Biochemist: The target is a bacterial thiamine-phosphate synthase, with this sequence: MSLHRHAEKCRWGIYVILDRYLAKKSHLEIAREVIAGGARVIQLRDKHASRSELVEIGRELRQLTRAAGVTFIVNDYPEVAVEVDADGVHLGQEDRAVHEARQLVGRDKIVGLSTHTLDQALAAMELPVDYIGVGPVYATSTKENPWPVVGVELVRKVKKRVALPIVAIGGITEQCIPELVAAGADNVAMIGELMRAAHLREKMESLVQTFENAKALFEQQPGAR

The starting minibinder is: DDDDDDDDDEREKRRKAKKALNKVWKKLVKEYKKIAKAIRKNEDLYEAFREVMFFILLAYTESKDNPKKLKKAIKLFKKVIKAFKKYVKKEKN

Co-folded model of the target and the binder:
């Protein structure tokens, strides 16, 4: 059986990570606006919510994302992903966590894994995951990220050696998107710049268009370098 | 209280102008792909073409909220397309 059963489905473009505290709006309000703006994937991430609160929020988001045909990912908590019937879960670096998460969510759910070095990205090919995060690509203001800035060059190196879909993450603004797509990112994660936008729907439309413009210019053909 | 209505009008005008310019941009991307295919075996030229187009894309991206700047980026794209079409034609002769 393939370790990476759902990898082909993990090419969304703009990867939206919700943050109600930056947006000063509920997760559901944010989700409606970004879906209307063209989001194809949404991750629930809320460090201050209890597990029961995450489940309540997740059930509402699941209904919305299912109706819209949008992929729904839960951050950190495979048990929450199962309980709300999310499409998948995203994890930090731990082999034990990956195998345990896969066992909990089953074979039909998406599992994503954060990576911060080429060695971690290479190792992910031997794990039952469907996509990898690569980052933090640029500096972020959070002290909660223990990993150093890895730069766009890591995205290039990973793209050459690792077949899994890439989500570039960390400190990304709209202006960064052309560089990351040219480097081989299949997806670009958006948090701060999107969440802080005065008009979420319009900002999301802009991000999608910027990604599509870059993809149209720099998409590699089969057999090309 | 009237400022909100004027701001919405101006925002909508800019949105419509950006949308119209992006349609022109998409047509130029089709021309780019045609040229890129024609020159891809000349690796130095192909890489030079991609590098120029990367900078044009950056200029376009930075100008998204200003229709005048977007028009300038599109004009530059058109000039680059014209120059490379001319070069491709010369190489076939």
């Amino acid at each position: 059986m393939s370790l990476h059963r759902h990898a082909e489905k993990c090419r969304w473009g703009i990867y939206v990570i919700l943050d109600r505290y930056l947006a000063k709006k509920s997760h559901l309000e944010i989700a409606r606006e970004v879906i209307a703006g063209g989001a194809r994937v949404i991750q629930l991430r809320d460090k201050h919510a209890s597990r029961s609160e995450l489940v309540e929020i997740g059930r509402e988001l699941r209904q919305l994302t299912r109706a819209a045909g949008v992929t729904f990912i839960v951050n950190d908590y495979p048990e929450v992903a199962v309980e709300v019937d999310a499409d998948g879960v995203h994890l930090g670096q731990e082999d034990r966590a990956v195998h345990e998460a896969r066992q909990l969510v089953g074979r039909d759910k998406i599992v994503g894994l954060s990576t911060h070095t080429l060695d971690q990205a290479l190792a992910a090919m031997e794990l039952p995951v469907d996509y990898i995060g690569v980052g933090p690509v640029y500096a972020t203001s959070t002290k909660e990220n223990p990993w150093p800035v890895v730069g766009v060059e890591l995205v290039r190196k990973v793209k050459k050696r690792v077949a899994l879909p890439i989500v570039a993450i960390g400190g990304i603004t709209e202006q960064c998107i052309p560089e990351l797509v040219a480097a081989g990112a299949d997806n670009v994660a958006m948090i701060g710049e999107l969440m802080r936008a005065a008009h979420l729907r319009e900002k999301m439309e802009s991000l999608v268009q910027t990604f599509e413009n870059a993809k149209a210019l720099f998409e590699q053909q089969p057999g090309a370098r | 209280d009237d400022d909100d209505d004027d701001d919405d009008d101006e925002r909508e005008k800019r949105r419509k102008a950006k949308k119209a310019l992006n349609k022109v941009w998409k047509k130029l991307v089709k021309e780019y792909k045609k040229i890129a295919k024609a020159i891809r075996k000349n690796e130095d030229l192909y890489e030079a073409f991609r590098e120029v187009m990367f900078f044009i894309l950056l200029a376009y991206t930075e100008s998204k909220d200003n229709p005048k700047k977007l028009k300038k980026a599109i004009k530059l794209f058109k000039k680059v397309i014209k120059a490379f079409k001319k070069y491709v034609k010369k190489e076939k002769n």

Where does it sit?

Structural biologist: Its first two helices cover a largely helical site, where nonpolar Pro178, Ala214, Leu217 and Phe218 lie beside polar Glu174, Glu202, Gln209 and Asn213. Residues we mention above 93 are the target's, and the rest are the binder's. All structures and binding effects here are computed, not measured.

Biochemist: What does Lys26→Gln do in the first helix?

Structural biologist: It is predicted to be beneficial and becomes the incumbent, the design that subsequent mutations build on. Lysine only grazes the target's Gln209, whereas glutamine hydrogen-bonds to Asn213, a plausible pairing of two amides.

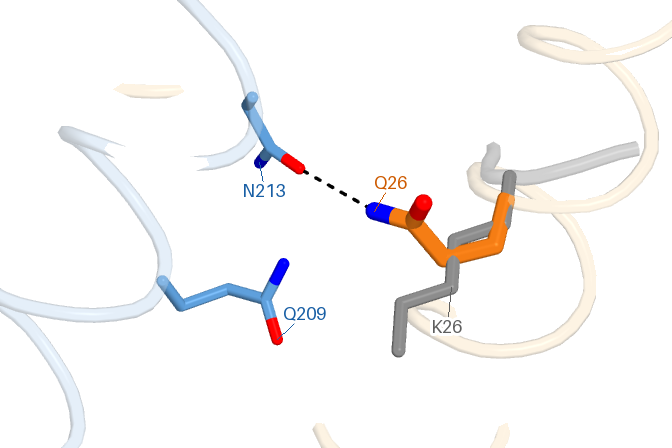
Lys26→Gln near Gln209 and Asn213, with the old side chain gray, the new one orange and target residues blue. Only one of the repeated predictions is pictured each time, with dashes for its possible hydrogen bonds; the description keeps to bonds found in a majority of the models.

Biochemist: And Lys33→Tyr, further along?

Structural biologist: That is predicted to be strongly deleterious, so lysine stays. Both residues lie against Ala216, and tyrosine also hydrogen-bonds to its backbone and reaches Gln220. These added contacts don't explain the setback.

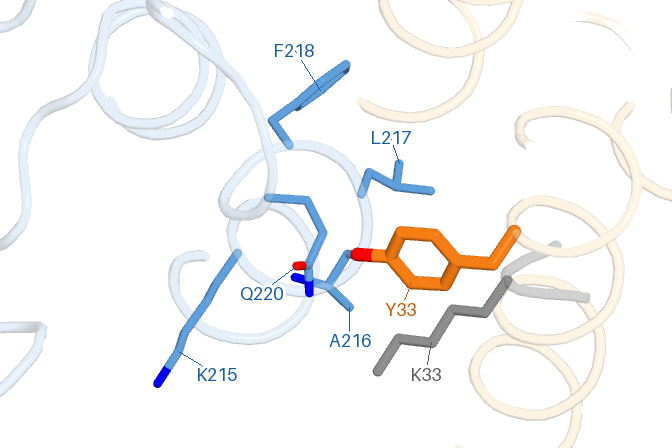
Lys33→Tyr beside the target's Ala216, Leu217 and Gln220.

Biochemist: What about Arg11→Phe, Lys33→Arg and Leu58→Lys together?

Structural biologist: The set is predicted to be very damaging and is dropped. Phe11 still meets His199 but lacks arginine's hydrogen bond to it and salt bridge to Glu202. Arg33 only brushes Ala216, and position 58, in the second helix, leaves Pro178. No single mutation can be blamed.

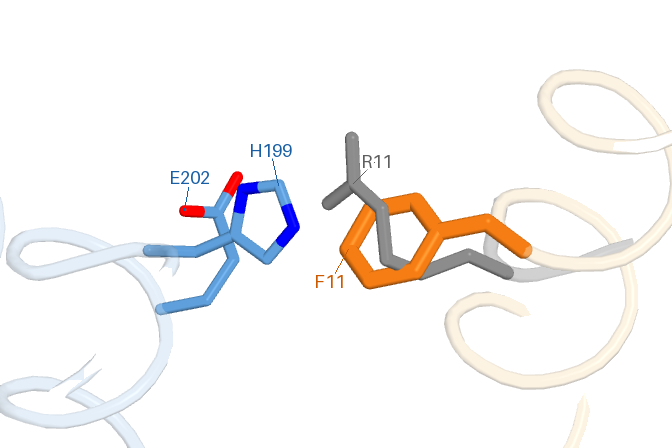
Arg11→Phe with the target's His199 and Glu202.

Biochemist: How do Glu43→Asp, Thr61→Val and Lys64→Leu fare in the second helix?

Structural biologist: They are predicted to be advantageous, and all carry forward. Valine keeps threonine's contacts with Glu174 and Gln175 and adds Pro178, whose ring may prefer a methyl to a hydroxyl. Leu64 makes only glancing contacts and Asp43 nothing steady. Elsewhere, Tyr60 gains a hydrogen bond to Asn213 while some first-helix contacts disappear, so credit is hard to assign.

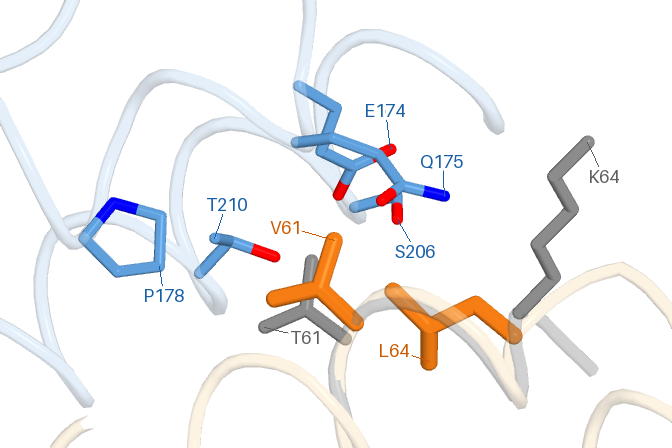
Thr61→Val and Lys64→Leu near the target's Glu174, Gln175, Pro178, Ser206 and Thr210.

Biochemist: And Arg11→Asn, Asn22→Tyr and Tyr46→Thr?

Structural biologist: This trial is predicted to be deleterious and isn't kept. Asn11 loses His199 and the Glu202 salt bridge, and Thr46 loses Pro222. Tyr22 hydrogen-bonds to Gln209 and Trp25 to Asn213, but positions 22 and 26 give up their own bonds to Asn213. The losses apparently dominate.

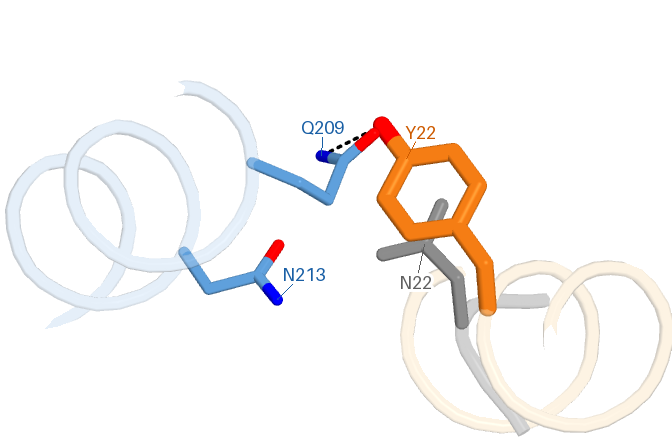
Asn22→Tyr beside the target's Gln209 and Asn213.

Biochemist: What comes of Arg11→Phe, Arg15→Glu and Val29→Ile?

Structural biologist: Together they are predicted to be beneficial, giving a new incumbent. Phe11 rests on His199 and Glu202 without the salt bridge, and Glu15 reaches Glu202, despite the like charge of nearby Glu205. The larger Ile29 meets Leu217, which valine doesn't. That nonpolar contact may help, though it isn't tested alone.

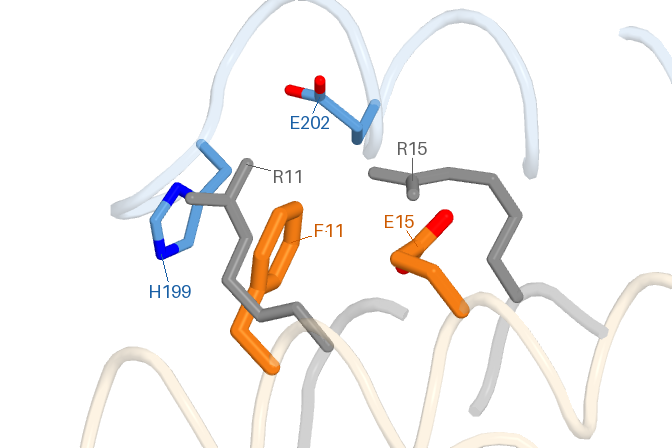
Arg11→Phe and Arg15→Glu with the target's His199 and Glu202.

Biochemist: How about Tyr32→Ala, Ala38→Met and Lys90→Glu?

Structural biologist: They are predicted to be severely damaging and are discarded. Alanine loses the ring that covers Leu217 and just skims Gln220. Positions 38 and 90 have no steady target contact before or after, making position 32 the likeliest cause.

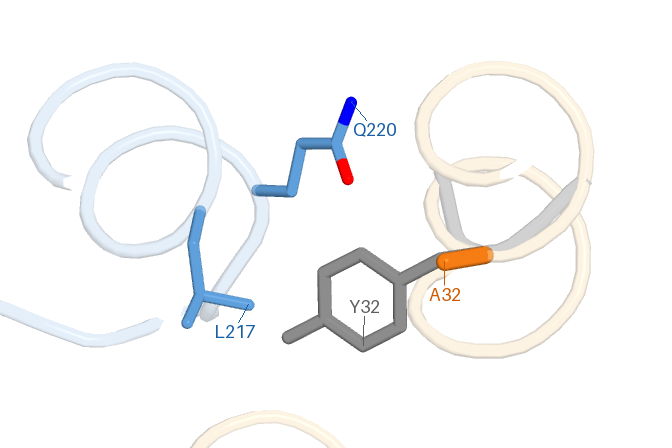
Tyr32→Ala near the target's Leu217 and Gln220.

Biochemist: And Phe11→Asn, Arg50→Leu and Val61→Leu?

Structural biologist: The incumbent stands, as these are predicted to be highly deleterious. Leu50 adds Leu217 and Leu61 adds Thr210, but Asn11 loses Glu202, and Tyr60's hydrogen bond to Asn213 goes. Extra bulk at 61 might disturb its neighbor.

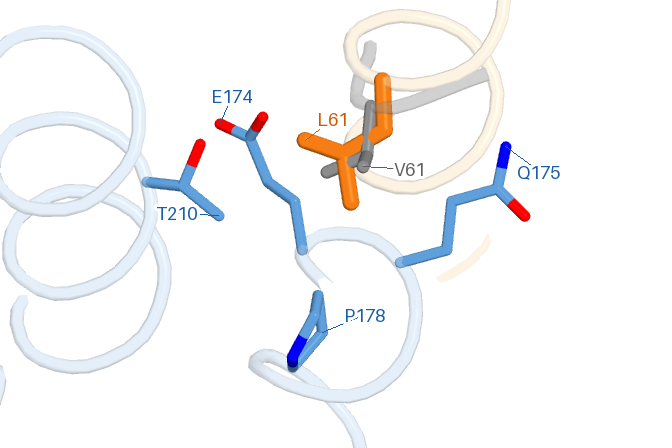
Val61→Leu among the target's Glu174, Gln175, Pro178 and Thr210.

Biochemist: What does Met53→Leu do in the second helix?

Structural biologist: It is predicted to be deleterious, so methionine remains. Both residues touch Leu217, leaving no clear explanation in the contacts. Perhaps the flexible, unbranched chain fits better.

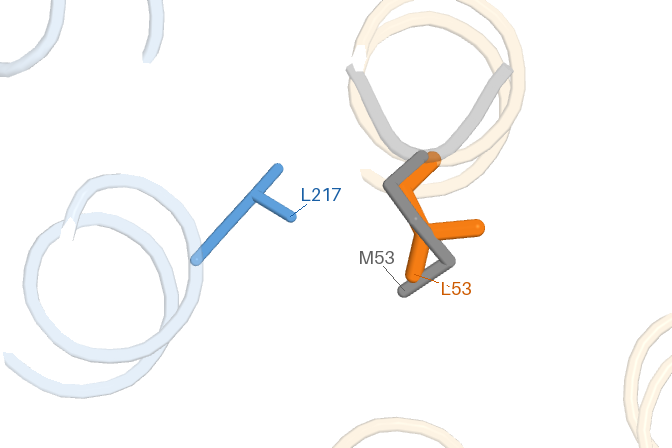
Met53→Leu beside the target's Leu217.

Biochemist: And Leu57→Pro, a turn along?

Structural biologist: That is predicted to be very damaging and is rejected. Leucine nestles among Pro178, Ala214 and Leu217, but with proline the binder cannot be placed reliably. Lacking a backbone amide hydrogen, proline probably disrupts the helix as well as the packing.

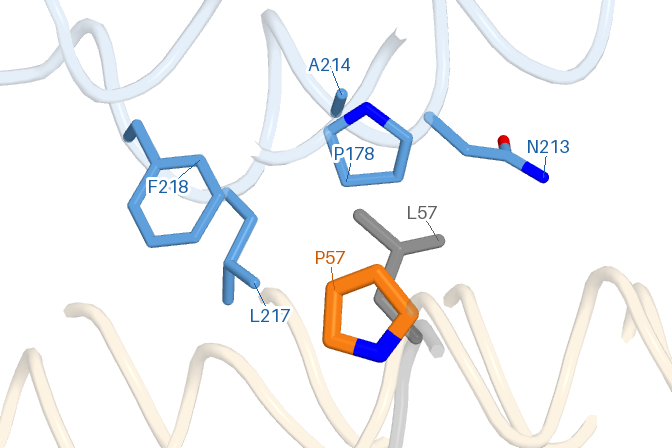
Leu57→Pro with the target's Pro178, Ala214, Leu217 and Phe218.

Biochemist: What about Glu15→Met, Tyr32→Arg and Met53→Gln?

Structural biologist: This combination is predicted to be strongly deleterious and is set aside. Met15 retains the Glu202 contact, but Arg32 scarcely reaches Leu217, and Gln53 puts an amide against it. Surrounding that leucine with polar groups is a likely cost.

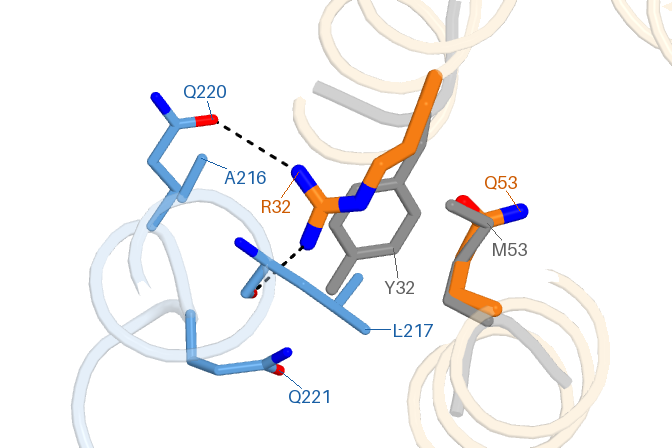
Tyr32→Arg and Met53→Gln near the target's Leu217, Gln220 and Gln221.

Biochemist: How does Phe54→Pro fare?

Structural biologist: It is predicted to be severely damaging, and phenylalanine stays. The ring's contacts with Pro178, Glu179 and Phe218 vanish, and Leu58 leaves Pro178 too, consistent with a distorted second helix.

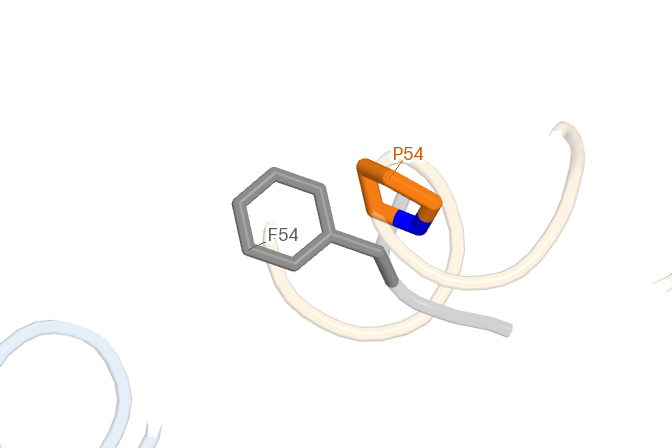
Phe54→Pro, with the old binder laid onto the new pose.

Biochemist: And Glu47→Arg, Arg50→Leu and Leu64→Phe?

Structural biologist: They are predicted to be deleterious and aren't retained. Position 47 has no steady contact either way, Leu50 keeps Phe218 while adding Leu217 and Gln221, and Phe64 settles against Glu174. The contacts don't account for this, though both trials containing Leu50 fare poorly.

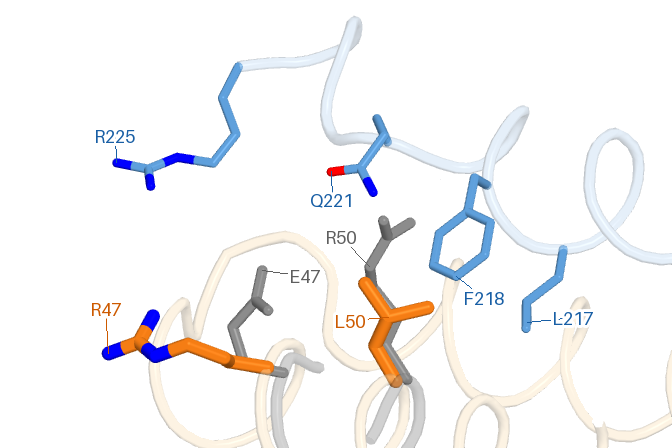
Arg50→Leu and Glu47→Arg near the target's Leu217, Phe218, Gln221 and Arg225.

Biochemist: What does Lys33→Arg do alone?

Structural biologist: It is predicted to be neutral, leaving the incumbent unchanged. Either long, positive side chain merely grazes Ala216.

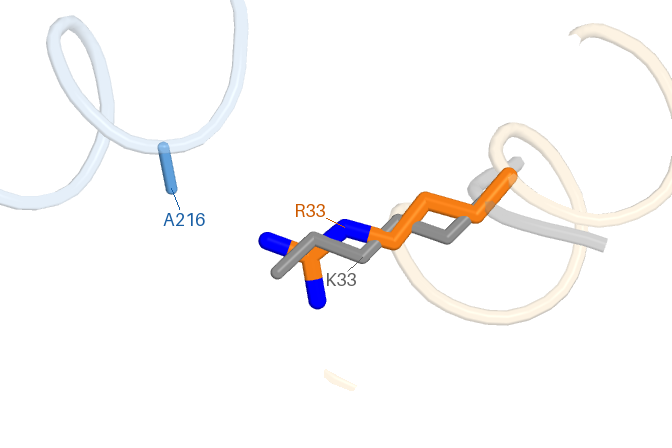
Lys33→Arg beside the target's Ala216.

Biochemist: And Trp25→Phe, in the first helix?

Structural biologist: This mutation is predicted to be advantageous and joins the incumbent. Phenylalanine gives up tryptophan's hydrogen bond to Asn213 but still lies against it and adds Leu217. Ile29 gains contact with Asn213, Lys33 with Ala216 and Phe54 with Ala182, suggesting that the smaller ring lets the helices sit closer to the target.

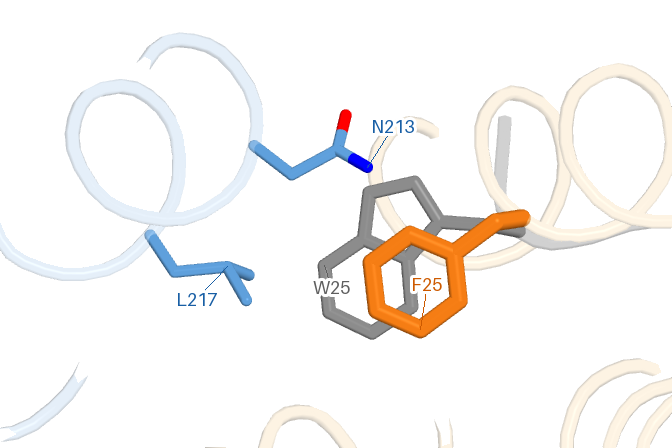
Trp25→Phe with the target's Asn213 and Leu217.

Biochemist: What about Leu58→Lys by itself?

Structural biologist: It is predicted to be tolerated, without gain, so leucine stays. Lysine preserves the Pro178 contact, presumably through its hydrocarbon stem, and hydrogen-bonds to Gln175's backbone. It loses Pro178 in the earlier combination, so context seems to matter.

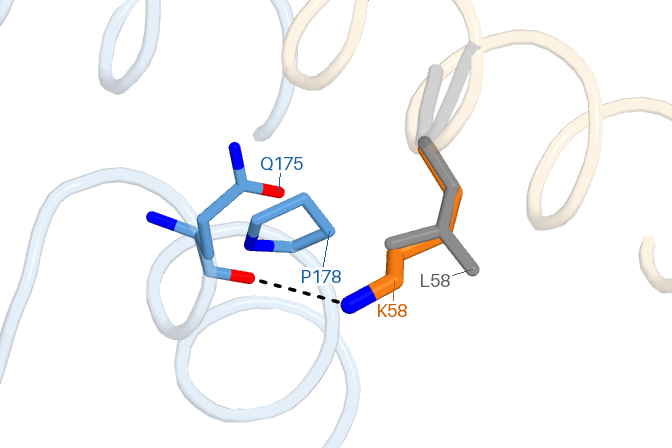
Leu58→Lys beside the target's Gln175 and Pro178.

Biochemist: And Asp43→Ser, Leu58→Gln and Glu62→His?

Structural biologist: The trio is predicted to be neutral and isn't adopted. Ser43 loses the salt bridge that Asp43 now makes with Arg225, Gln58 leaves Pro178, and His62 gains a faint contact with Gln175. The lost interactions appear dispensable.

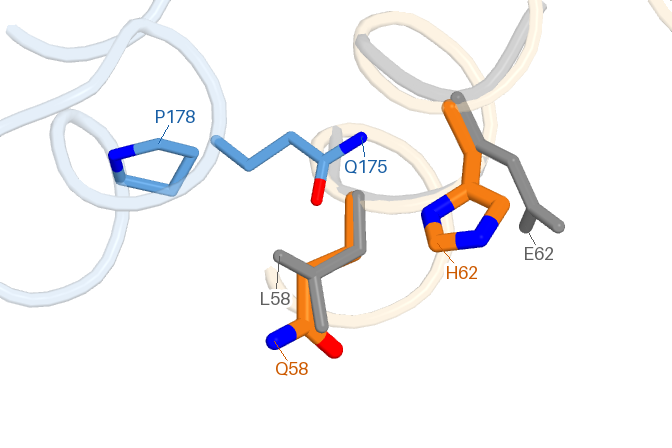
Leu58→Gln and Glu62→His near the target's Gln175 and Pro178.

Biochemist: What does Arg40→Tyr do in the loop?

Structural biologist: It is predicted to be tolerated but no better, so arginine remains. A backbone hydrogen bond to Arg225 gives way to a light touch on Ala224, suggesting this edge contributes little.

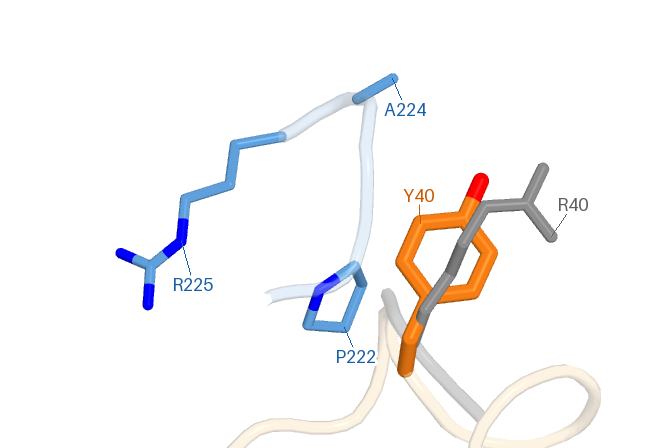
Arg40→Tyr near the target's Pro222, Ala224 and Arg225.

Biochemist: Which design is best overall?

Structural biologist: The one carrying Arg11→Phe, Arg15→Glu, Trp25→Phe, Lys26→Gln, Val29→Ile, Glu43→Asp, Thr61→Val and Lys64→Leu. It is predicted to bind far better than the start, with a confidently modelled interface: DDDDDDDDDEFEKREKAKKALNKVFQKLIKEYKKIAKAIRKNDDLYEAFREVMFFILLAYVESLDNPKKLKKAIKLFKKVIKAFKKYVKKEKN

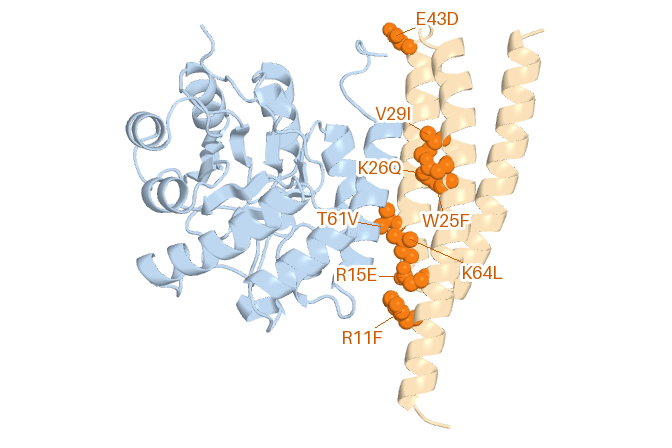
The final complex, with the target pale blue, the binder pale orange and mutated side chains as orange spheres.

Biochemist: So what does this target want from a binder?

Structural biologist: The predictions favor nonpolar cover for its Pro178, Leu217 and Phe218. The binder's first helix supplies aromatic Phe25 and Tyr32 and branched Ile29. The second supplies flexible Met53, aromatic Phe54, aliphatic Leu57 and compact Val61. Beside that patch, Gln26's amide and Tyr60 give the target's Asn213 hydrogen-bonding partners. Among the gains, only Gln26 and Phe25 are isolated by single mutations, while positions 40, 43, 58 and 62 appear permissive.

The predictions disfavor proline at 54 or 57, tyrosine at 33, leucine at 53, and combinations that shrink Tyr32 or put polar side chains at 32 and 53. Extra contacts alone don't guarantee better predicted binding.